Client: My target is the probable DNA replication complex GINS protein PSF2 from Trichinella: MEIEEAEFLAEKQIIEMLPNFKAPVLNLMTVTVGPFNPGVVTKAPLWLALLLCEQNRCRILPPSWLNVESLTEIRSAERAAPIFTKLPNPCFFEISTIILQKFSIEVPNADAVKALFHDILDIRMAKLDSSISAFFGSGSAHAVVNNLTSFEIIRIRSFLSDSLSRLNTLEMSANVNPFTVASASTSTSSTN

My starting minibinder is: DEALYLFEKFIFQFSTEFAEAIENGDVKKAKELKKSMKKKLKEFNKEYKFDKDIYKFFLFLFED

The two are predicted to dock like this:
Amino acid sequence: MEIEEAEFLAEKQIIEMLPNFKAPVLNLMTVTVGPFNPGVVTKAPLWLALLLCEQNRCRILPPSWLNVESLTEIRSAERAAPIFTKLPNPCFFEISTIILQKFSIEVPNADAVKALFHDILDIRMAKLDSSISAFFGSGSAHAVVNNLTSFEIIRIRSFLSDSLSRLNTLEMSANVNPFTVASASTSTSSTN
Amino acid sequence: DEALYLFEKFIFQFSTEFAEAIENGDVKKAKELKKSMKKKLKEFNKEYKFDKDIYKFFLFLFED
């Protein structure tokens, strides 16, 4: 689920593309797109740009932050900071993954960009793992969760949901309703 | 509005299946998906009558 949900959210993000066709302004339900003119940079939701690009009707342009210079600065800032830095897009990891996997030819120095992206991901995952460990270890939840991307929020939510579901299953197996009547009656089966 | 919402769900499903067909090199499947969506578009337009420019753009999306 988690990766699929994150990719769906990323597909709503606005990106730039170069169409090879002409079309007027279109008022779709959630977004207004166009006008489209051949060779004119146009903003569109990623889902539409992907669909058009796979039919050879446009070229996707990488975001302004998806390059060696920007990612080097992002990596350095993330390494230096004790907490999460603000990334240039809430779907930073999802957009980068899609573009680097499917449209790497549009990215100058794509191999270097991939290496920098991977470094940034590793640093962020290490910070996320540390924040989760501190949360469970301290009991007072001093974790700092500012500046998380949607991928990271979904990952935390999935982890917590799985952990709580496993605890609920064990409690349900031992007891039908441990908090209400069983705890109030003569039952000594407090399932701490 | 409501018609656009319903058809957007079909476009989203189409885009996923079309991307898979292209990734697998299954040209026949990709063409079948486009034909199916074009048929659905025409059926929807008969009942709900999309804006003319939106209808033309959707037709464009499903052409070879």

Where does it sit?

Consultant: Its first and third helices cover a largely hydrophobic patch, including the target's loop residues Phe21, Leu26, Leu28 and Met29 and helical residues Trp47, Leu48 and Leu51. Polar Glu54, Gln55 and Arg57 border it. Every structure and outcome here is computed, not measured.

Client: With that design as the baseline, evaluate the substitution p.Lys34Asn: better, worse or equivalent?

Consultant: A worse binder, by prediction. Lys34, on the binder's second helix, hydrogen-bonds to and rests against target Gln55. The variant has no reliable pose, but asparagine may be too short to reach.

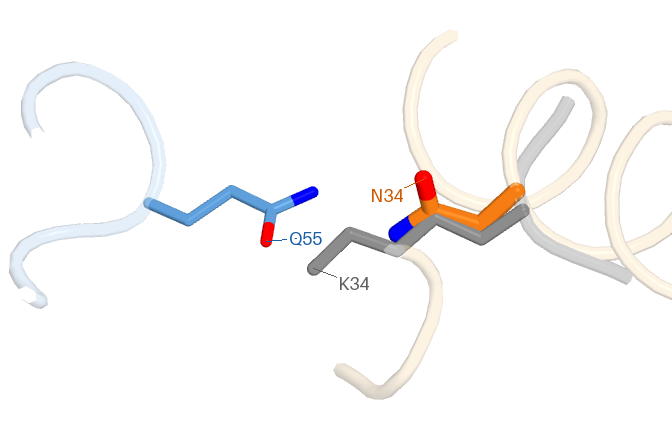
p.Lys34Asn beside target Gln55, with the old side chain gray, the new one orange and target residues blue. Each close-up shows one of several predicted models, with close polar atoms joined by dashes; the discussion ignores those that don't recur across predictions.

Client: Is p.Phe57Tyr worse at binding than the baseline?

Consultant: Yes, it is predicted to be far worse. Binder Phe57, on the third helix, nestles among target Phe21, Ala23, Leu26, Phe36 and Leu48. The variant cannot be placed confidently; this greasy pocket probably offers the added hydroxyl neither room nor a partner.

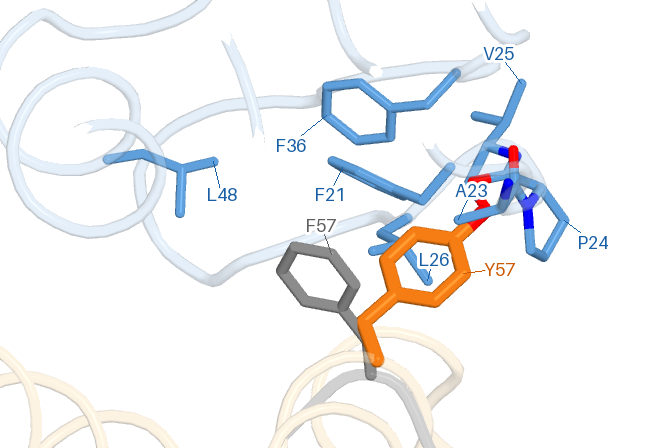
p.Phe57Tyr overlaid on the earlier pose, near target Phe21, Ala23, Leu26, Phe36 and Leu48.

Client: Is p.Tyr5Phe + p.Phe18Met + p.Phe58Lys + p.Glu63Asn an upgrade?

Consultant: No, it is a large predicted downgrade, with no dependable pose. In the baseline, Tyr5 lies against target Met29, Phe18 against Glu54 and Gln55, and Phe58 against Leu28, while Glu63 grazes Gln55 and Arg57. A charged lysine beside Leu28 is suspect, but this trial cannot separate the four changes.

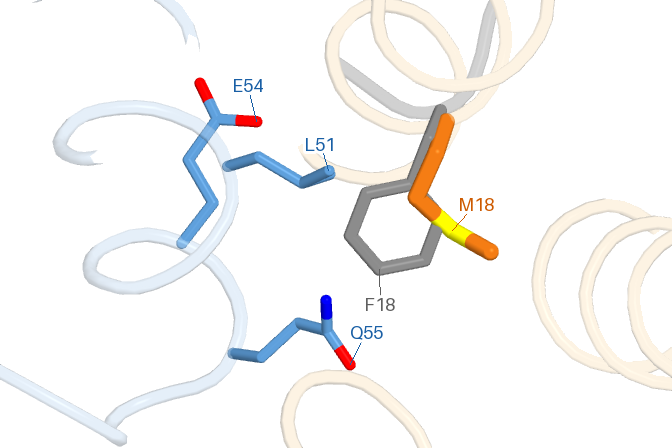
p.Phe18Met overlaid on the earlier pose, near target Leu51, Glu54 and Gln55.

Client: Does p.Phe12Glu + p.Asp53Gln + p.Phe60Met cost us any binding?

Consultant: Yes, predicted binding falls. Binder Phe12 meets target Phe8, Asp53 meets Pro24, and Phe60 meets Phe21 and Arg57. Removing two rings that face aromatic partners may contribute, although the new pose is too uncertain to tell.

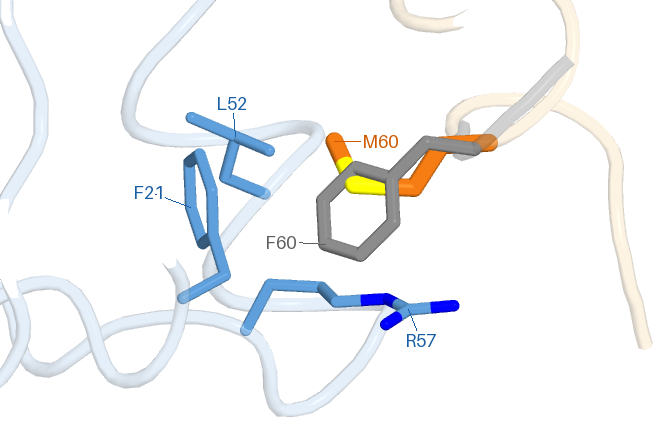
p.Phe60Met near target Phe21, Leu52 and Arg57.

Client: How does p.Glu23Asp compare?

Consultant: It is modelled as a better binder. Glu23, on the binder's first helix, has no steady target contact. Aspartate forms a salt bridge with target Lys102, despite approaching the similarly charged Glu54, and binder Tyr5 gains contact with Thr30. The shorter side chain apparently positions the charge better. This becomes the baseline.

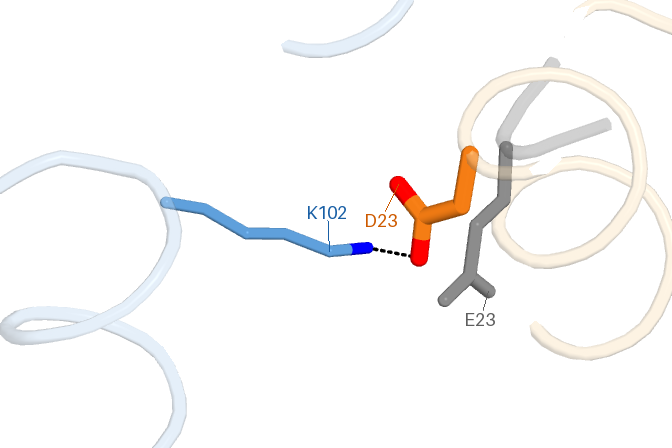
p.Glu23Asp beside target Lys102.

Client: Does p.Leu4Met bind worse than this baseline?

Consultant: Yes, worse in the predictions. Leu4, early in the first helix, touches target Leu28 and Met29; methionine keeps only Met29. Binder Tyr5 also loses Thr30, and Ser15 loses Leu51. Leucine's branched shape seems to seat the helix better.

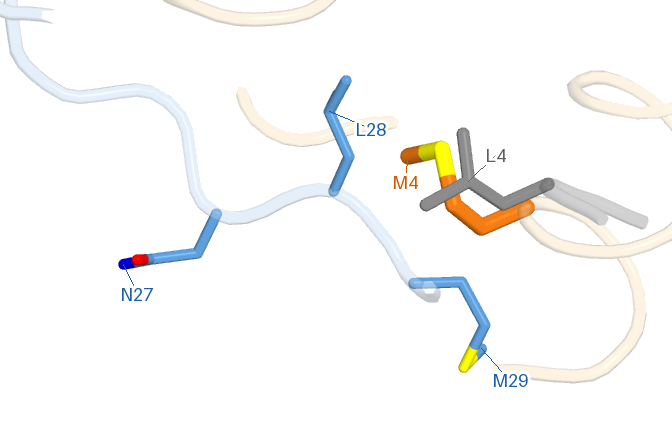
p.Leu4Met near target Asn27, Leu28 and Met29.

Client: Would p.Leu4Asp + p.Glu8Asp + p.Asp23Arg + p.Phe60Met be an upgrade?

Consultant: No, a steep downgrade is predicted, and no trustworthy pose emerges. The changes put a charge beside target Leu28, shorten binder Glu8, which hydrogen-bonds to Met29's backbone and to Thr30, reverse the charge facing Lys102, and remove the ring beside Phe21. Any could hurt.

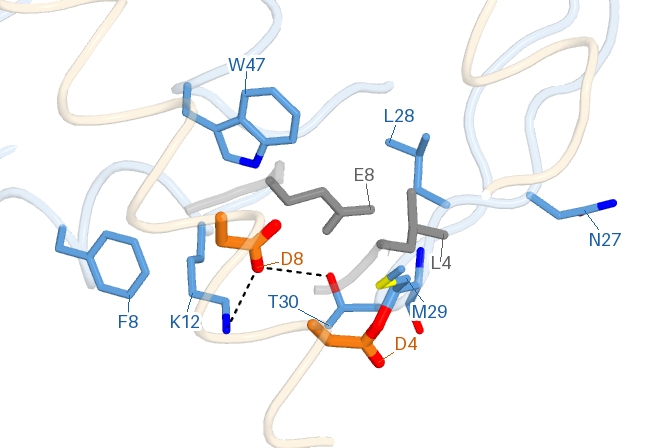
p.Glu8Asp and p.Leu4Asp near target Leu28, Met29, Thr30 and Trp47.

Client: Do we lose anything with p.Lys9Leu + p.Asp51Glu + p.Phe62Met?

Consultant: Yes, much of the predicted binding, and the pose becomes uncertain. None of these binder residues touches the target steadily in the baseline, so contacts do not explain the result. An effect on the binder's own fold is possible.

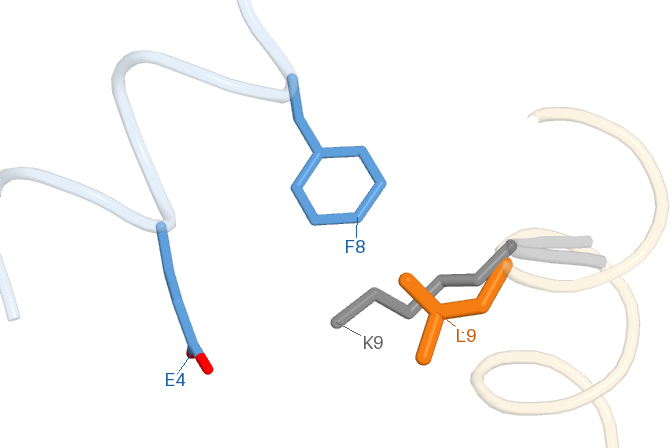
p.Lys9Leu overlaid on the earlier pose, near target Glu4 and Phe8.

Client: Evaluate p.Glu8Leu + p.Ala19Val + p.Phe60Tyr.

Consultant: A far worse binder, by prediction, with no convincing placement. Leucine cannot make binder Glu8's side-chain hydrogen bonds to target Met29 and Thr30. Valine adds bulk where Ala19 skims Glu54 and Lys102, and tyrosine adds a hydroxyl near Phe21 and Arg57. Their shares of the loss are unknown.

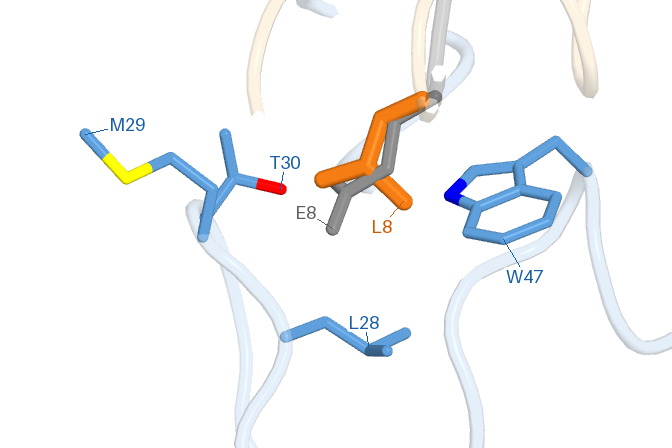
p.Glu8Leu near target Leu28, Met29, Thr30 and Trp47.

Client: Is p.Leu4Arg + p.Glu8Gln + p.Leu61Ile worse than the baseline?

Consultant: Yes, it is expected to bind much worse, and its pose is unresolved. Binder Leu61 fits against target Leu48, Leu51 and Leu52, and its backbone hydrogen-bonds to Gln55. Isoleucine branches closer to the backbone and may fit poorly, but the other substitutions also alter both residues gripping Leu28 and Met29.

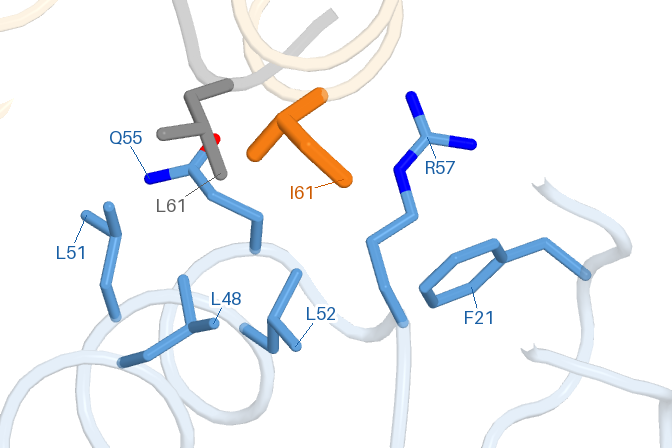
p.Leu61Ile near target Leu48, Leu51, Leu52 and Gln55.

Client: Is p.Ser15Val an upgrade?

Consultant: No, it is a sideways move in predicted binding. Ser15, midway along the first helix, rests on target Leu51; valine only brushes Glu11, Trp47 and Leu51. Binder Phe12 gains contact with Lys12, but Leu4 loses Leu28, Tyr5 loses Thr30, and Glu8 loses its hydrogen bond to Met29. The extra hydrophobicity brings no evident benefit, and the baseline stays.

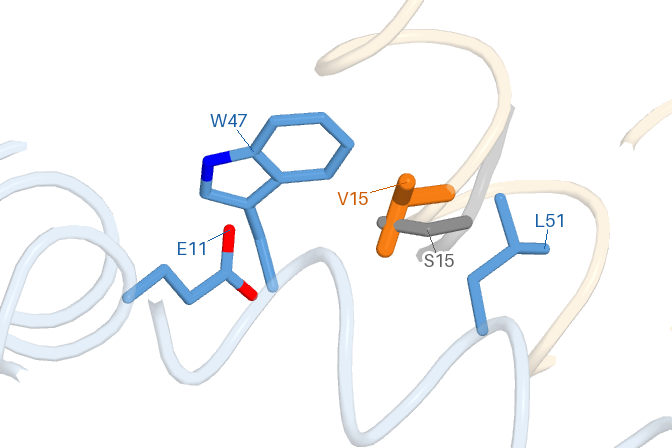
p.Ser15Val near target Glu11, Trp47 and Leu51.

Client: Is there a cost to p.Asp1Asn + p.Phe12Ile + p.Lys34Arg + p.Phe60Tyr?

Consultant: Yes, modelled binding drops. Ile12 keeps target Glu11 and Trp47 and adds Phe8. Tyr60 keeps its predecessor's contacts and adds a backbone hydrogen bond with Arg57, and binder Ser15 gains one to Trp47's backbone. However, Asn1 loses a faint touch on Met29, and Arg34 no longer holds Gln55. That last loss would fit the p.Lys34Asn result, though it is not isolated here.

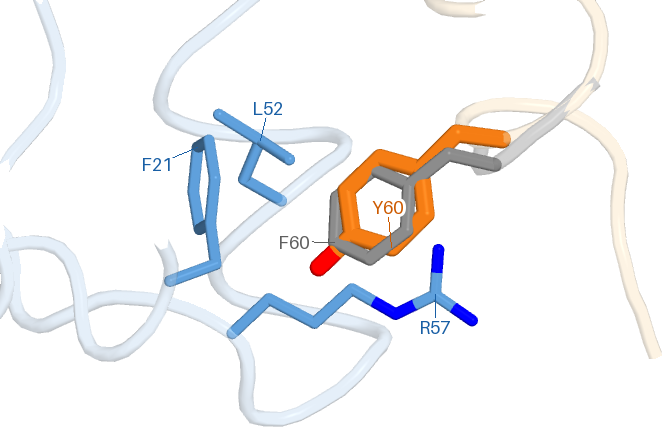
p.Phe60Tyr near target Phe21, Leu52 and Arg57.

Client: Is p.Phe12Met + p.Ser15Val + p.Phe60Trp better, worse or equivalent?

Consultant: About equivalent, by prediction. Met12 keeps target Trp47 and trades Glu11 for Phe8 and Lys12. Val15 lies against Trp47 and Leu51, and the larger Trp60 adds Leu52. Meanwhile binder Asp23 sheds its unfavorable approach to Glu54, but Tyr5 loses Thr30 and Lys34 stops leaning on Gln55. The gains and losses may cancel; the baseline is unchanged.

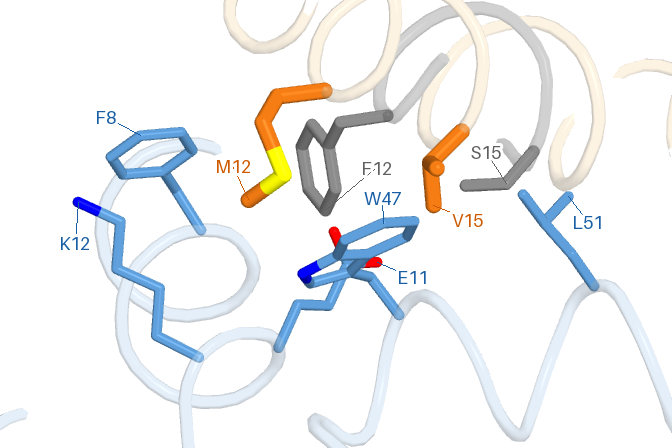
p.Phe12Met and p.Ser15Val near target Phe8, Lys12, Trp47 and Leu51.

Client: Is p.Phe12Met + p.Asp51Glu + p.Asp53Asn worse at binding?

Consultant: No, it is predicted to be better. Met12 keeps target Trp47 but not Glu11, Asn53 still meets Pro24, and Glu51, in a binder loop, has no lasting contact. Binder Glu8 and Ser15 gain hydrogen bonds to the backbones of Thr30 and Trp47, respectively. These may outweigh Ser15 losing Leu51, Ile54 losing Leu26, and binder Lys9 nearing target Lys12. No substitution earns sole credit, and all three enter the baseline.

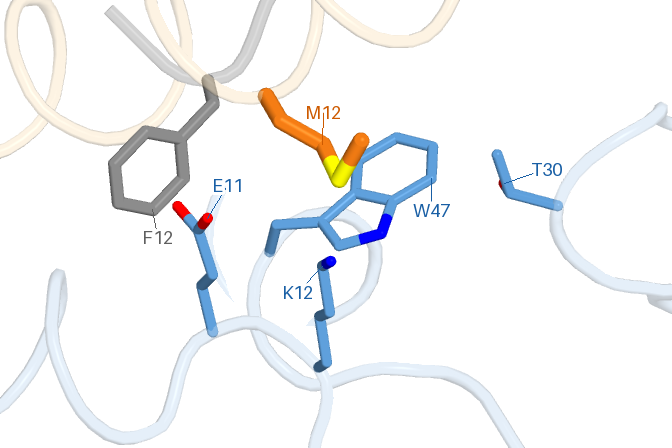
p.Phe12Met near target Glu11, Lys12, Thr30 and Trp47.

Client: Is p.Asp1Ser + p.Lys9Leu + p.Ala19Ser + p.Tyr55Arg an upgrade?

Consultant: Yes, it is a predicted upgrade. Where Ala19 only skims target Glu7 and Glu54, serine hydrogen-bonds to both and to Lys102. Leu9 removes the positive charge near target Lys12. Ser1 still grazes Met29, and binder position 55 remains without steady contact. The new bonds and relieved repulsion are plausible causes, though neither is tested alone. All four are kept.

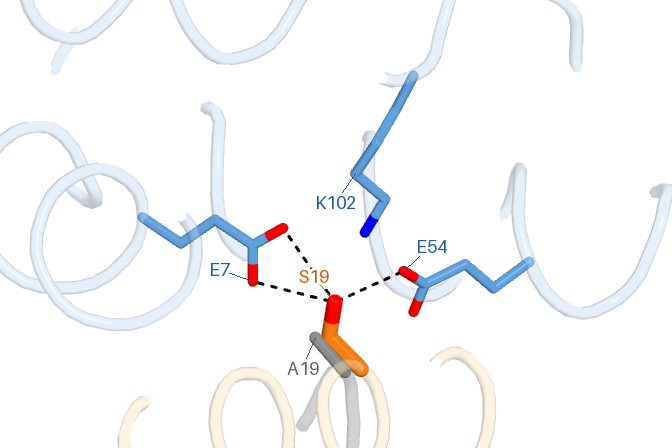
p.Ala19Ser near target Glu7, Glu54 and Lys102.

Client: Which design is best overall?

Consultant: This last one, which has a confidently modelled interface and is predicted to bind far better than the start. It carries p.Asp1Ser + p.Lys9Leu + p.Phe12Met + p.Ala19Ser + p.Glu23Asp + p.Asp51Glu + p.Asp53Asn + p.Tyr55Arg.

Its sequence is: SEALYLFELFIMQFSTEFSEAIDNGDVKKAKELKKSMKKKLKEFNKEYKFEKNIRKFFLFLFED

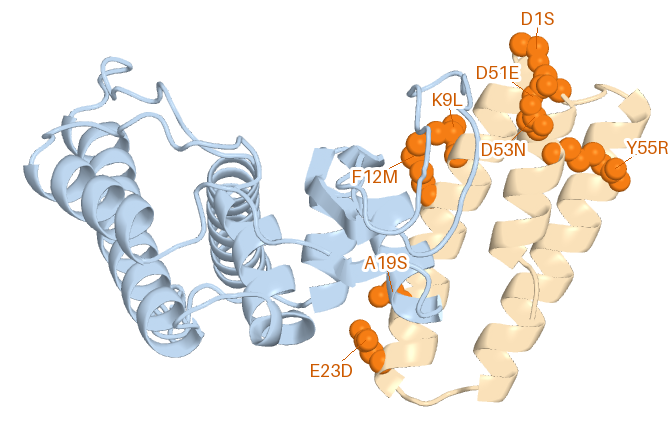
The final complex, with the target pale blue, the binder pale orange and side chains that differ from the start as orange spheres.

Client: What does this target want from a binder?

Consultant: The predictions favor a closely fitted hydrophobic center with polar partners around it. On the binder's third helix, that means phenylalanine at 57 in the pocket around target Phe21 and Phe36, leucine at 61 against Leu48, Leu51 and Leu52, and probably an aromatic ring at 60. On the first helix, Leu4 and Glu8 hold the target's Leu28 to Thr30 loop, while Ile11, Met12, Phe14 and Phe18 cover Trp47 and Leu51.

At the rim, they favor short polar side chains facing target Lys102, namely Ser19 and Asp23, and the longer Lys34 reaching Gln55. Support is clearest at binder positions 4, 23, 34 and 57, where single substitutions change predicted binding.

They argue against a hydroxyl on the ring at 57, methionine at 4 and asparagine at 34. Less directly, they discourage replacing Glu8 or putting charges against the hydrophobic patch. Even a conservative substitution needs the shape and reach to suit its target neighbors.